# Stepwise replacements in a nanobody against a Pedobacter sigma-70 protein

The target was an RNA polymerase sigma-70 region 2 domain-containing protein from an unclassified Pedobacter.

Target sequence: MENQSSFVLMYRTYAAPLYGVILKWVTKEDEAKQILEETFVQAWNSRDSLPIHQLKQFSQLHLIAKRLSKRYLVN

Starting nanobody, numbered sequentially: QVQLQESGGGLVQPGGSLRLSCAASGTDVRISSLGWYRQAPGKERELVASIYPGDYKFYAESVEGRFTISRDNVKNTLYLQMNSLKPEDTAMYYCRDFDDDSWGQGTQVTVSS

Predicted starting complex, target first:
């Protein structure tokens, strides 16, 4: 069942470690929060292709966040 | 520039243990996003363990309960403690800094059957 409860579980599981990673790349907290939010939105929109196991799920979230962070670093 | 150097590989009997080390420079392992990969002959590199800021750790299903990732902030070194080793664990092991996309040169682990 992939509903809003599944999104909340994903966010609760991964948000803290992912935010810590993002803060290493960008210095402004508002940008880091935007990257975090957009990462979960993209992961939710592509959830049918997400790996099942936490190791690979977090690796995918990390990759999405890293790609998004480059938009802020270029400018 | 991030530089990573693995060590601690070797030949070990099934059921044995090894601890791999990854000495880092150009980054602080305390706050780095790091992982261990392995590559057996003829196979793709696969992620086996990762550690993130705040000591969040993840493991591949095949190694969970047997391998432990950790770091020593004083020595600026990442570790992989490998217990209950199996012939299937035979591979070249690499550490990686995910943020800088840096890799070490690898250390060979061979578990004799």
């Amino acid at each position: 069942m992939e509903n809003q409860s599944s999104f909340v579980l994903m966010y609760r599981t991964y948000a803290a470690p992912l935010y810590g990673v993002i803060l290493k790349w960008v210095t402004k907290e508002d940008e880091a929060k935007q990257i975090l939010e957009e990462t979960f939105v993209q992961a939710w929109n592509s959830r049918d292709s997400l790996p099942i196991h936490q190791l690979k799920q977090f690796s995918q979230l990390h990759l999405i966040a890293k790609r998004l962070s480059k938009r802020y670093l270029v400018n | 520039q991030v530089q990573l150097q693995e060590s601690g590989g070797g030949l070990v009997q099934p059921g044995g243990s090894l601890r791999l080390s990854c000495a880092a420079s150009g980054t602080d392992v305390r706050i780095s996003s790091l992982g261990w990969y392995r590559q057996a002959p003829g196979k793709e590199r696969e992620l086996v363990a990762s550690i993130y800021p705040g000591d969040y750790k993840f493991y591949a299903e095949s190694v969970e309960g047997r391998f432990t990732i950790s770091r020593d902030n004083v020595k600026n070194t990442l570790y992989l403690q490998m217990n209950s080793l199996k012939p299937e664990d035979t591979a070249m092991y690499y550490c990686r800094d995910f943020d800088d996309d840096s890799w070490g040169q690898g250390t060979q682990v061979t578990v004799s059957s």

Every structure and binding effect here is a model's plausible estimate; nothing was measured.

## Step 1: p.Ser32Asp + p.Pro53Val

In the binder, CDR1 Ser32 hydrogen-bonded to target Lys24, and CDR2 Pro53 rested against target Gly20 and Val21. The double replacement came out ahead in the prediction and was kept. Asp32 formed a salt bridge with Lys24, while Val53 retained proline's contacts and also reached that lysine. Charge pairing, added packing or both probably contributed.

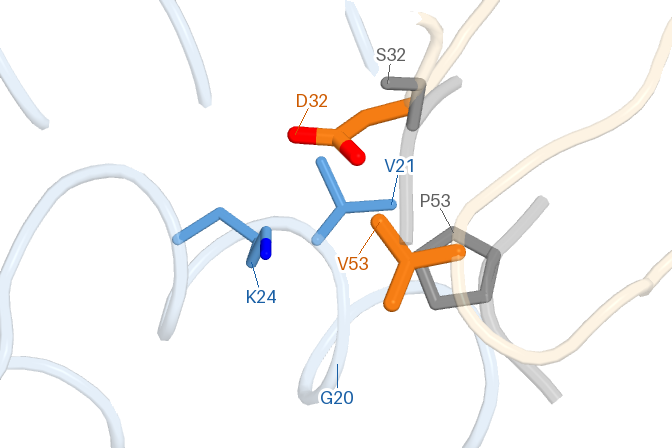
The replacements p.Ser32Asp + p.Pro53Val, old side chains in gray and new in orange, with target Gly20, Val21 and Lys24 in blue. In every panel, a dashed line is a polar contact in that particular model; the description keeps to bonds found in a majority of the models.

## Step 2: p.Tyr52Glu + p.Asp99Met + p.Asp101Gln

Binder Tyr52 in CDR2 lay against target Val21, Phe58 and His62. In CDR3, Asp99 made a backbone hydrogen bond and Asp101 a salt bridge, both to target Lys66. This variant fell far behind in the prediction and was dropped. It could not be placed reliably, but putting a charge against a largely hydrophobic patch and removing a salt bridge were both plausible costs.

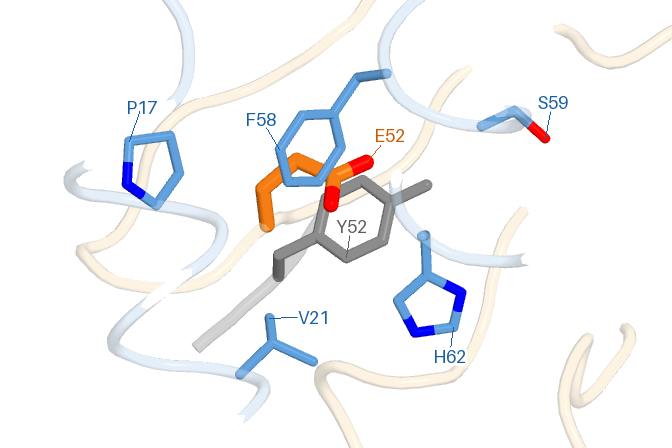
p.Tyr52Glu overlaid on the earlier pose, near target Val21, Phe58 and His62.

## Step 3: p.Tyr52Asn + p.Val53Asn + p.Asp99Met

Binder Tyr52 and Asp99, with the same contacts, were replaced alongside Val53, which touched target Gly20, Val21 and Lys24. The combination was expected to hurt badly, so the step 1 design stood. No dependable binding geometry emerged. Two polar amides may have been poor substitutes for the hydrophobic surface of CDR2.

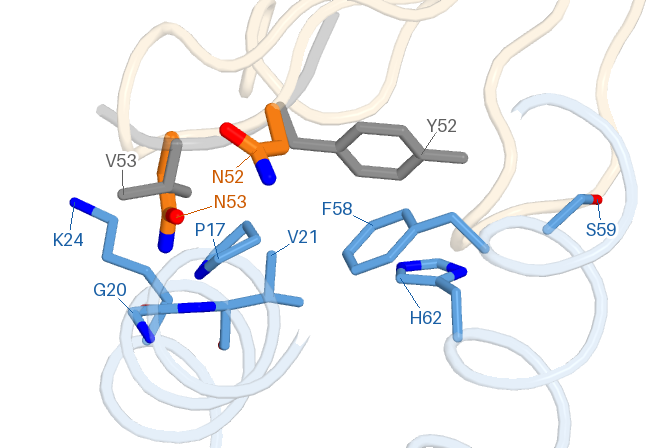
p.Tyr52Asn + p.Val53Asn on the earlier pose, with target Val21, Lys24, Phe58 and His62.

## Step 4: p.Phe98Leu

CDR3 Phe98 leaned on target His62 and had a backbone hydrogen bond to target Lys66. Leucine came out ahead in the prediction, giving a new best design so far. The backbone bond survived and the His62 contact disappeared, so the contacts alone did not explain the gain.

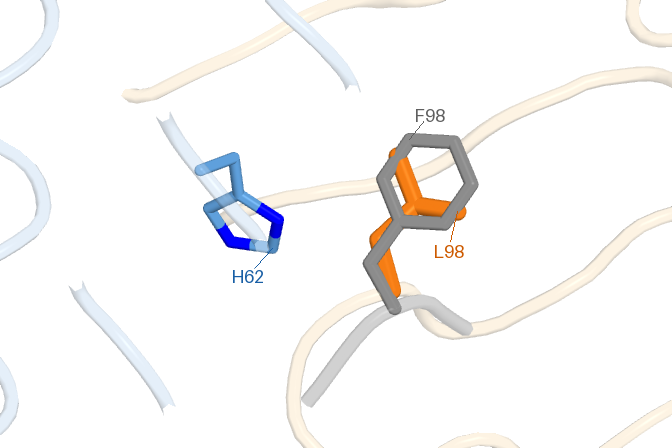
p.Phe98Leu beside target His62.

## Step 5: p.Asp32Asn + p.Tyr52Val + p.Leu98Ile

Binder Asp32 now simply rested against target Lys24, Tyr52 covered target Val21, Phe58 and His62, and Leu98 held the backbone bond to target Lys66. The prediction put this trio far behind, and it was discarded. With its placement uncertain, one possible cause was that valine could not fill the space left by tyrosine.

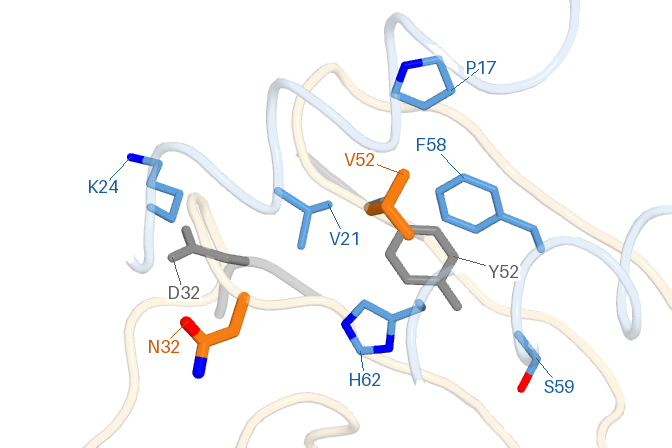
p.Asp32Asn + p.Tyr52Val superimposed on the earlier pose, with target Val21, Lys24, Phe58 and His62.

## Step 6: p.Ile31Asp

Ile31 in CDR1 had no consistent contact with the target. Aspartate came out about level in the prediction and was not adopted. It lay against target Lys24 and made a backbone hydrogen bond to it, but no salt bridge. Those new contacts were apparently insufficient to give an advantage.

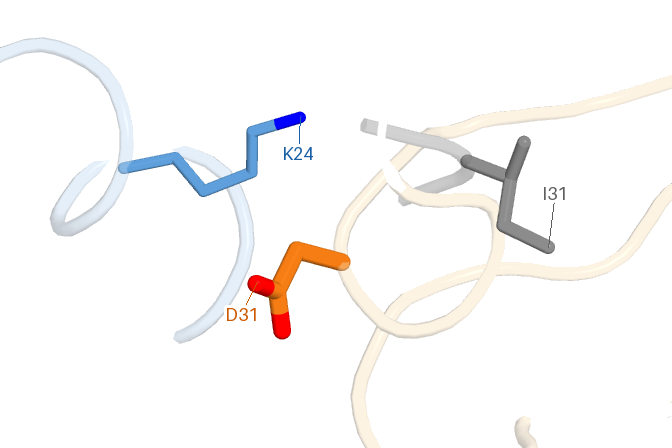
p.Ile31Asp near target Lys24, with the old binder overlaid on the new pose.

## Step 7: p.Asp32Tyr

Binder Asp32, lying against target Lys24, became a bulky aromatic residue. This was expected to hurt, and the step 4 design stayed. Tyr32 only grazed the lysine, although binder Tyr59 gained a backbone hydrogen bond to target His53. A small acid probably suited the positively charged neighborhood better.

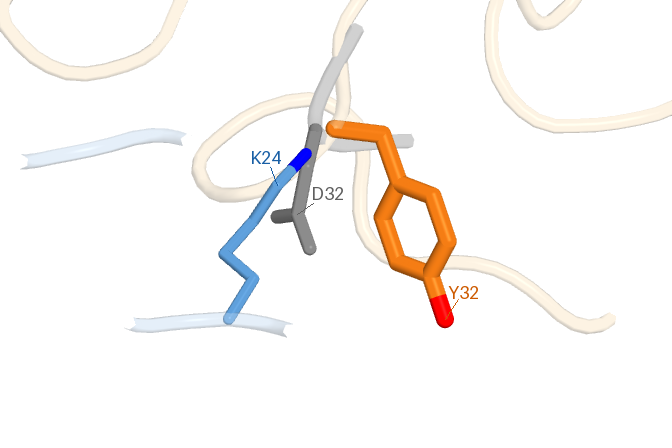
p.Asp32Tyr beside target Lys24.

## Step 8: p.Ile31Asp + p.Phe58Leu + p.Asp99Tyr

Binder Ile31 still lacked a regular partner. CDR2 Phe58 touched target Tyr14, Gln54, Leu55 and the target's own Phe58, while binder Asp99 now touched target Trp25 and hydrogen-bonded to target His62. Together the replacements were expected to help, and this became the best design so far.

Asp31 formed a salt bridge with target Lys24, and Leu58 lost only the Tyr14 contact. Tyr99 lay against target Trp25 and Lys66, with a backbone hydrogen bond to the latter. Elsewhere, binder Ser33 gained packing and a hydrogen bond with target His62, and binder Tyr56 reached target Phe58. The charge pair and aromatic packing were plausible benefits, but since p.Ile31Asp alone had been neutral, the gain apparently required at least one of its companions.

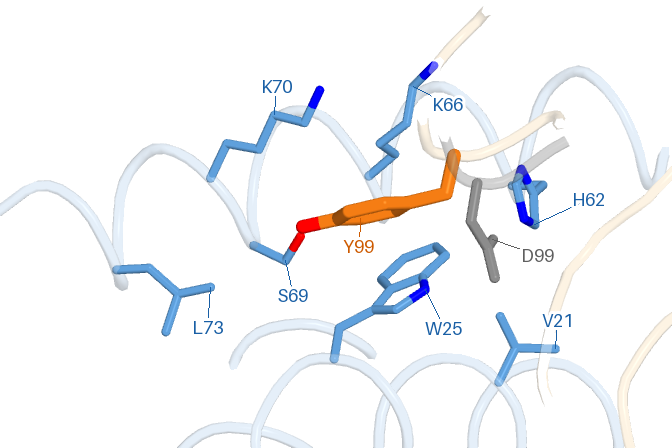
p.Asp99Tyr among target residues including Trp25, His62 and Lys66.

## Step 9: p.Asp28Thr + p.Asp101Gly

CDR1 Asp28 made no lasting target contact, whereas CDR3 Asp101 paired with target Lys66. Removing both acids left the variant far behind in the prediction, and it was rejected. Neither new residue engaged the target steadily. The binder shifted, separating its Asp31 from target Lys24 and breaking Leu98's backbone bond. Losing the Asp101 salt bridge was the likelier trigger.

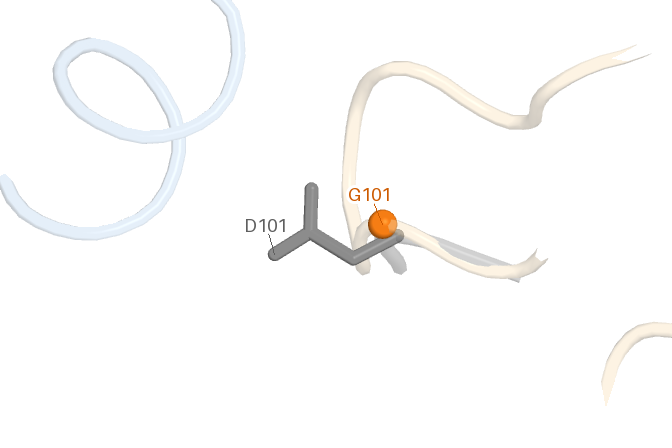
p.Asp101Gly with the old binder on the new pose and no target residue near enough to draw.

## Step 10: p.Ser33Gly + p.Tyr56Phe + p.Leu98Ile

CDR1 Ser33 hydrogen-bonded to target His62, CDR2 Tyr56 touched target Pro17 and Phe58, and CDR3 Leu98 had its backbone bond to target Lys66. These replacements were expected to hurt greatly and were not kept.

In a shifted pose, Gly33 and Ile98 had no stable partners, and Phe56 met target Thr13, Tyr14 and Pro17. Binder Asp31 lost target Lys24, and binder Tyr52 lost His62. New contacts, including a hydrogen bond from binder Glu64 to target His53, apparently could not compensate.

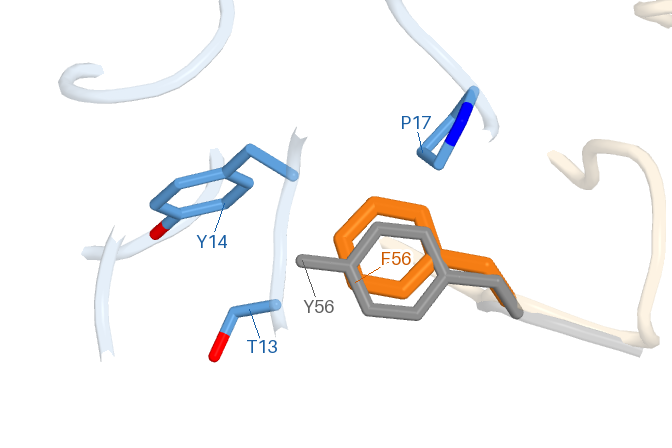
p.Tyr56Phe with target Thr13, Tyr14 and Pro17, the old binder superimposed on the new pose.

## Step 11: p.Ser33His + p.Tyr52Met + p.Val53Tyr

Binder Ser33 and Tyr52 both contacted target His62, while Tyr52 and Val53 shared target Val21. The variant came out far behind in the prediction and was set aside. Its position on the target was unresolved. Larger side chains at 33 and 53 may have crowded the interface just as position 52 lost its ring.

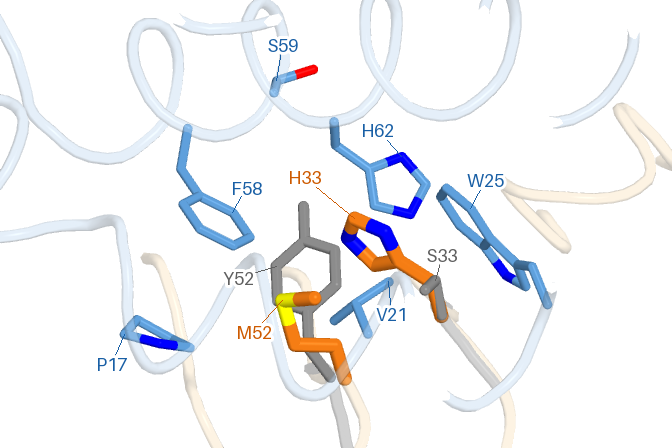
p.Ser33His + p.Tyr52Met on the earlier pose, near target Val21, Trp25, Phe58 and His62.

## Step 12: p.Asp31Glu + p.Tyr56Phe

Binder Asp31 paired with target Lys24, and binder Tyr56 sat against target Pro17 and Phe58. These conservative replacements were expected to hurt substantially, and neither was retained. Glu31 scarcely met Lys24, binder Val53 lost it too, and binder Tyr99 lost its backbone bond. Phe56 added contacts with target Thr13 and Tyr14. The acid's length may have mattered, although the missing tyrosine hydroxyl could also have contributed.

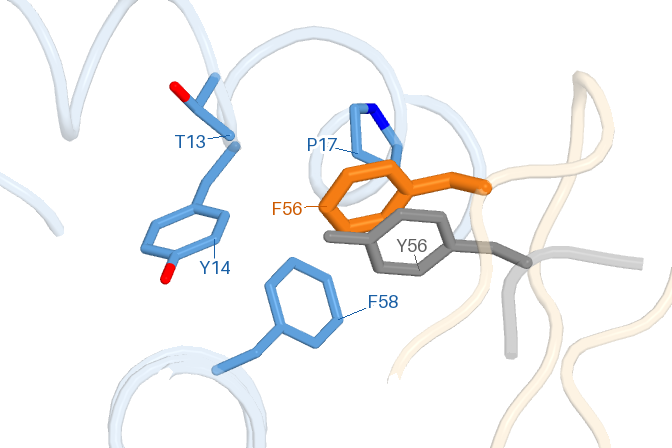
p.Tyr56Phe against target Thr13, Tyr14, Pro17 and Phe58.

## Step 13: p.Asp101Thr

Only binder Asp101, the salt-bridge partner of target Lys66, changed here. Threonine landed far behind in the prediction, so aspartate stayed. Thr101 had no persistent contact, binder Asp31 lost target Lys24, and binder Ser33 lost its packing against target His62, although binder Tyr99 gained contacts with target His62 and Leu63. This single replacement suggested that the Lys66 charge pair helped align the wider interface.

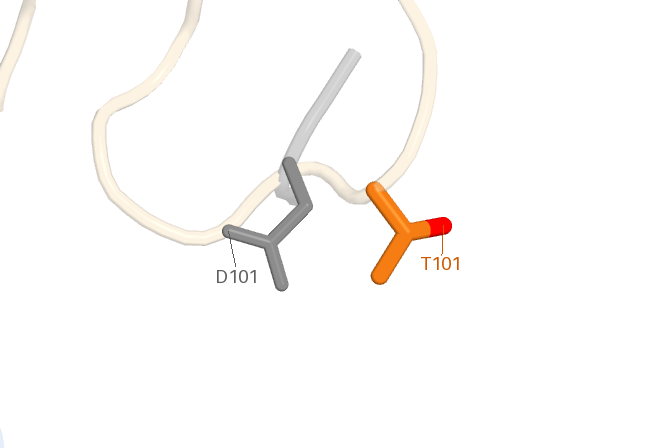
p.Asp101Thr with the old binder overlaid on the new pose and no target residue within drawing range.

## Step 14: p.Val53Pro + p.Leu98Tyr + p.Tyr99Lys

Binder Val53 touched target Gly20, Val21 and Lys24. Binder Leu98 and Tyr99 both had backbone bonds to target Lys66, and Tyr99 also covered target Trp25. The set was expected to hurt severely and was abandoned. Pro53 lost Gly20, Tyr98 reached target His62, and Lys99 kept only the backbone bond. Binder Asp101 lost its salt bridge, perhaps because the new lysine competed for it or repelled Lys66.

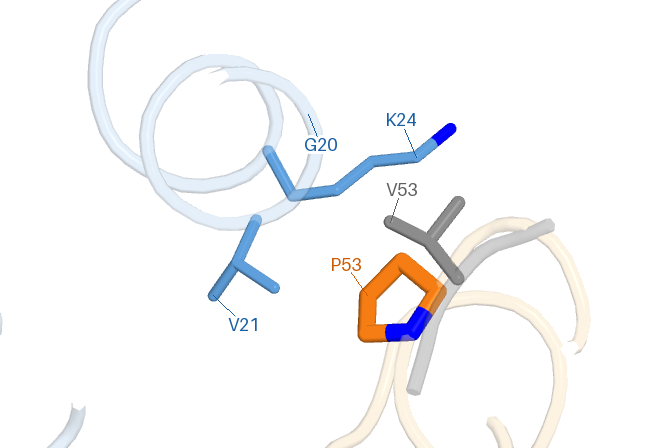
p.Val53Pro beside target Gly20, Val21 and Lys24.

## Step 15: p.Ser50Leu + p.Tyr52His

CDR2 Ser50 just brushed target Leu55, and nearby Tyr52 covered target Val21, Phe58 and His62. In the prediction, the pair came out far behind the best design so far and was dropped. No trustworthy complex was obtained. Histidine may have been too small and polar, or leucine too bulky.

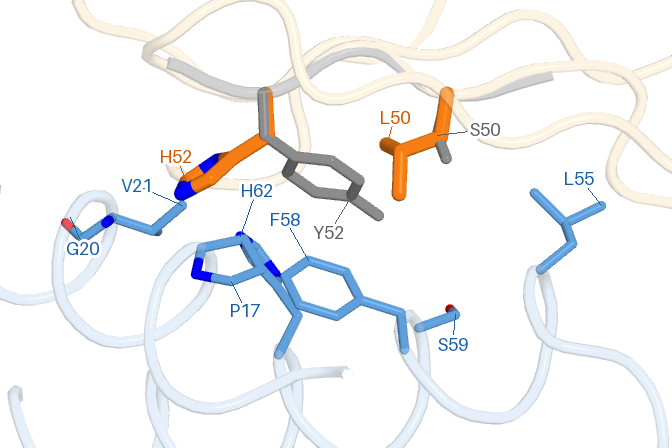
p.Ser50Leu + p.Tyr52His overlaid on the earlier pose, with target Val21, Leu55, Phe58 and His62.

## Step 16: p.Ser33Phe + p.Ser50Arg + p.Tyr99Val

Binder Ser33 bonded to target His62, Ser50 lightly touched target Leu55, and Tyr99 lay against target Trp25 and Lys66. Replacing all three was expected to hurt considerably, and none was carried forward. The binding arrangement was too uncertain to read, but large residues in place of two serines could have kept the surfaces apart.

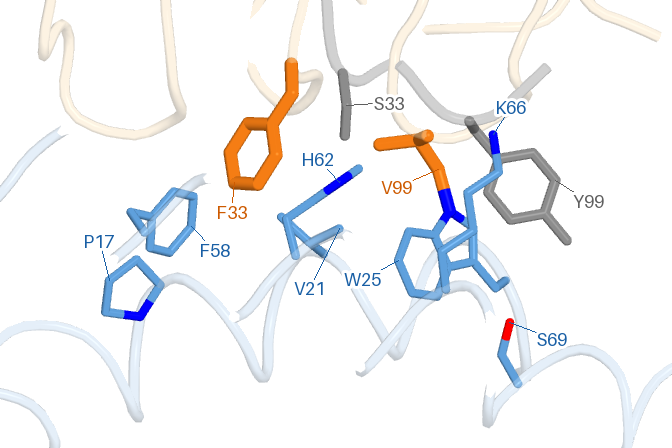
p.Ser33Phe + p.Tyr99Val near target Trp25, His62 and Lys66.

## Step 17: p.Leu58Met + p.Tyr99Val

Binder Leu58 contacted target Gln54, Leu55 and Phe58, while binder Tyr99 spanned target Trp25 and Lys66. The prediction placed this variant far behind, and it was not kept. Met58 traded Leu55 for target Tyr14. Val99 touched target Lys24 and made a backbone hydrogen bond to Trp25, but left Lys66. The binder's Asp31 salt bridge and Ser33 hydrogen bond also vanished. Valine was possibly too short to stand in for tyrosine, though its effect was not isolated.

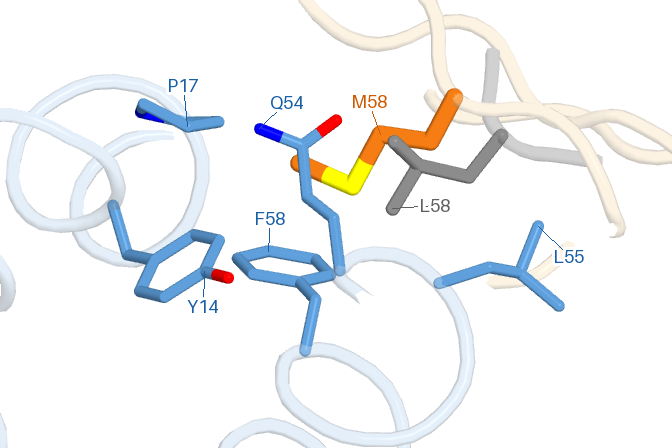
p.Leu58Met with target Tyr14, Gln54, Leu55 and Phe58.

## The resulting design and what the predictions favored

The step 8 design was the overall best, far ahead of the start in the prediction and with a confidently modelled interface. It carried p.Ile31Asp + p.Ser32Asp + p.Pro53Val + p.Phe58Leu + p.Phe98Leu + p.Asp99Tyr.

Final sequence: QVQLQESGGGLVQPGGSLRLSCAASGTDVRDDSLGWYRQAPGKERELVASIYVGDYKLYAESVEGRFTISRDNVKNTLYLQMNSLKPEDTAMYYCRDLYDDSWGQGTQVTVSS

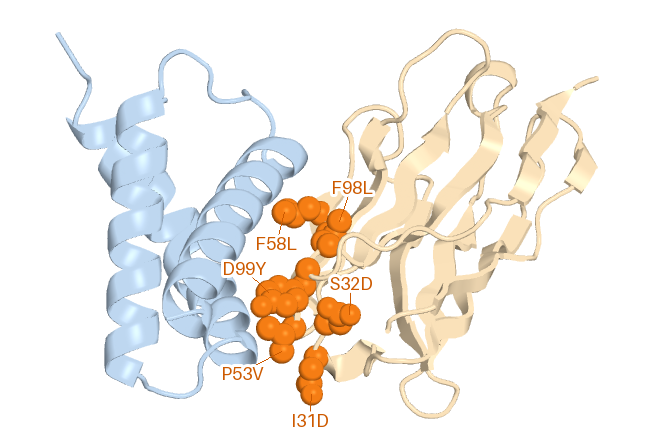
The whole final complex, with the target pale blue, the binder pale orange and side chains differing from the start as orange spheres.

The predictions favored short acids facing the target's lysines: binder Asp101 for Lys66, the better-supported case, and Asp31 for Lys24, with aspartate also preferred over tyrosine at 32. They favored hydrophobic packing from binder Tyr52, Val53 and Tyr56 across target Pro17, Val21 and Phe58, and from framework Leu47 and CDR2 Leu58 against target Leu55. Binder Ser33 supplied a small polar partner for target His62, Tyr99 an aromatic face for target Trp25 and Lys66, and leucine was preferred to phenylalanine at 98.

The clearest thing to avoid was losing the acid at binder position 101. Every variant that replaced Tyr52, Tyr56, Tyr99, Ser33 or Ser50 also fell far behind, though always alongside other replacements. On that evidence, the predictions favored keeping those tyrosines intact and those serines unchanged.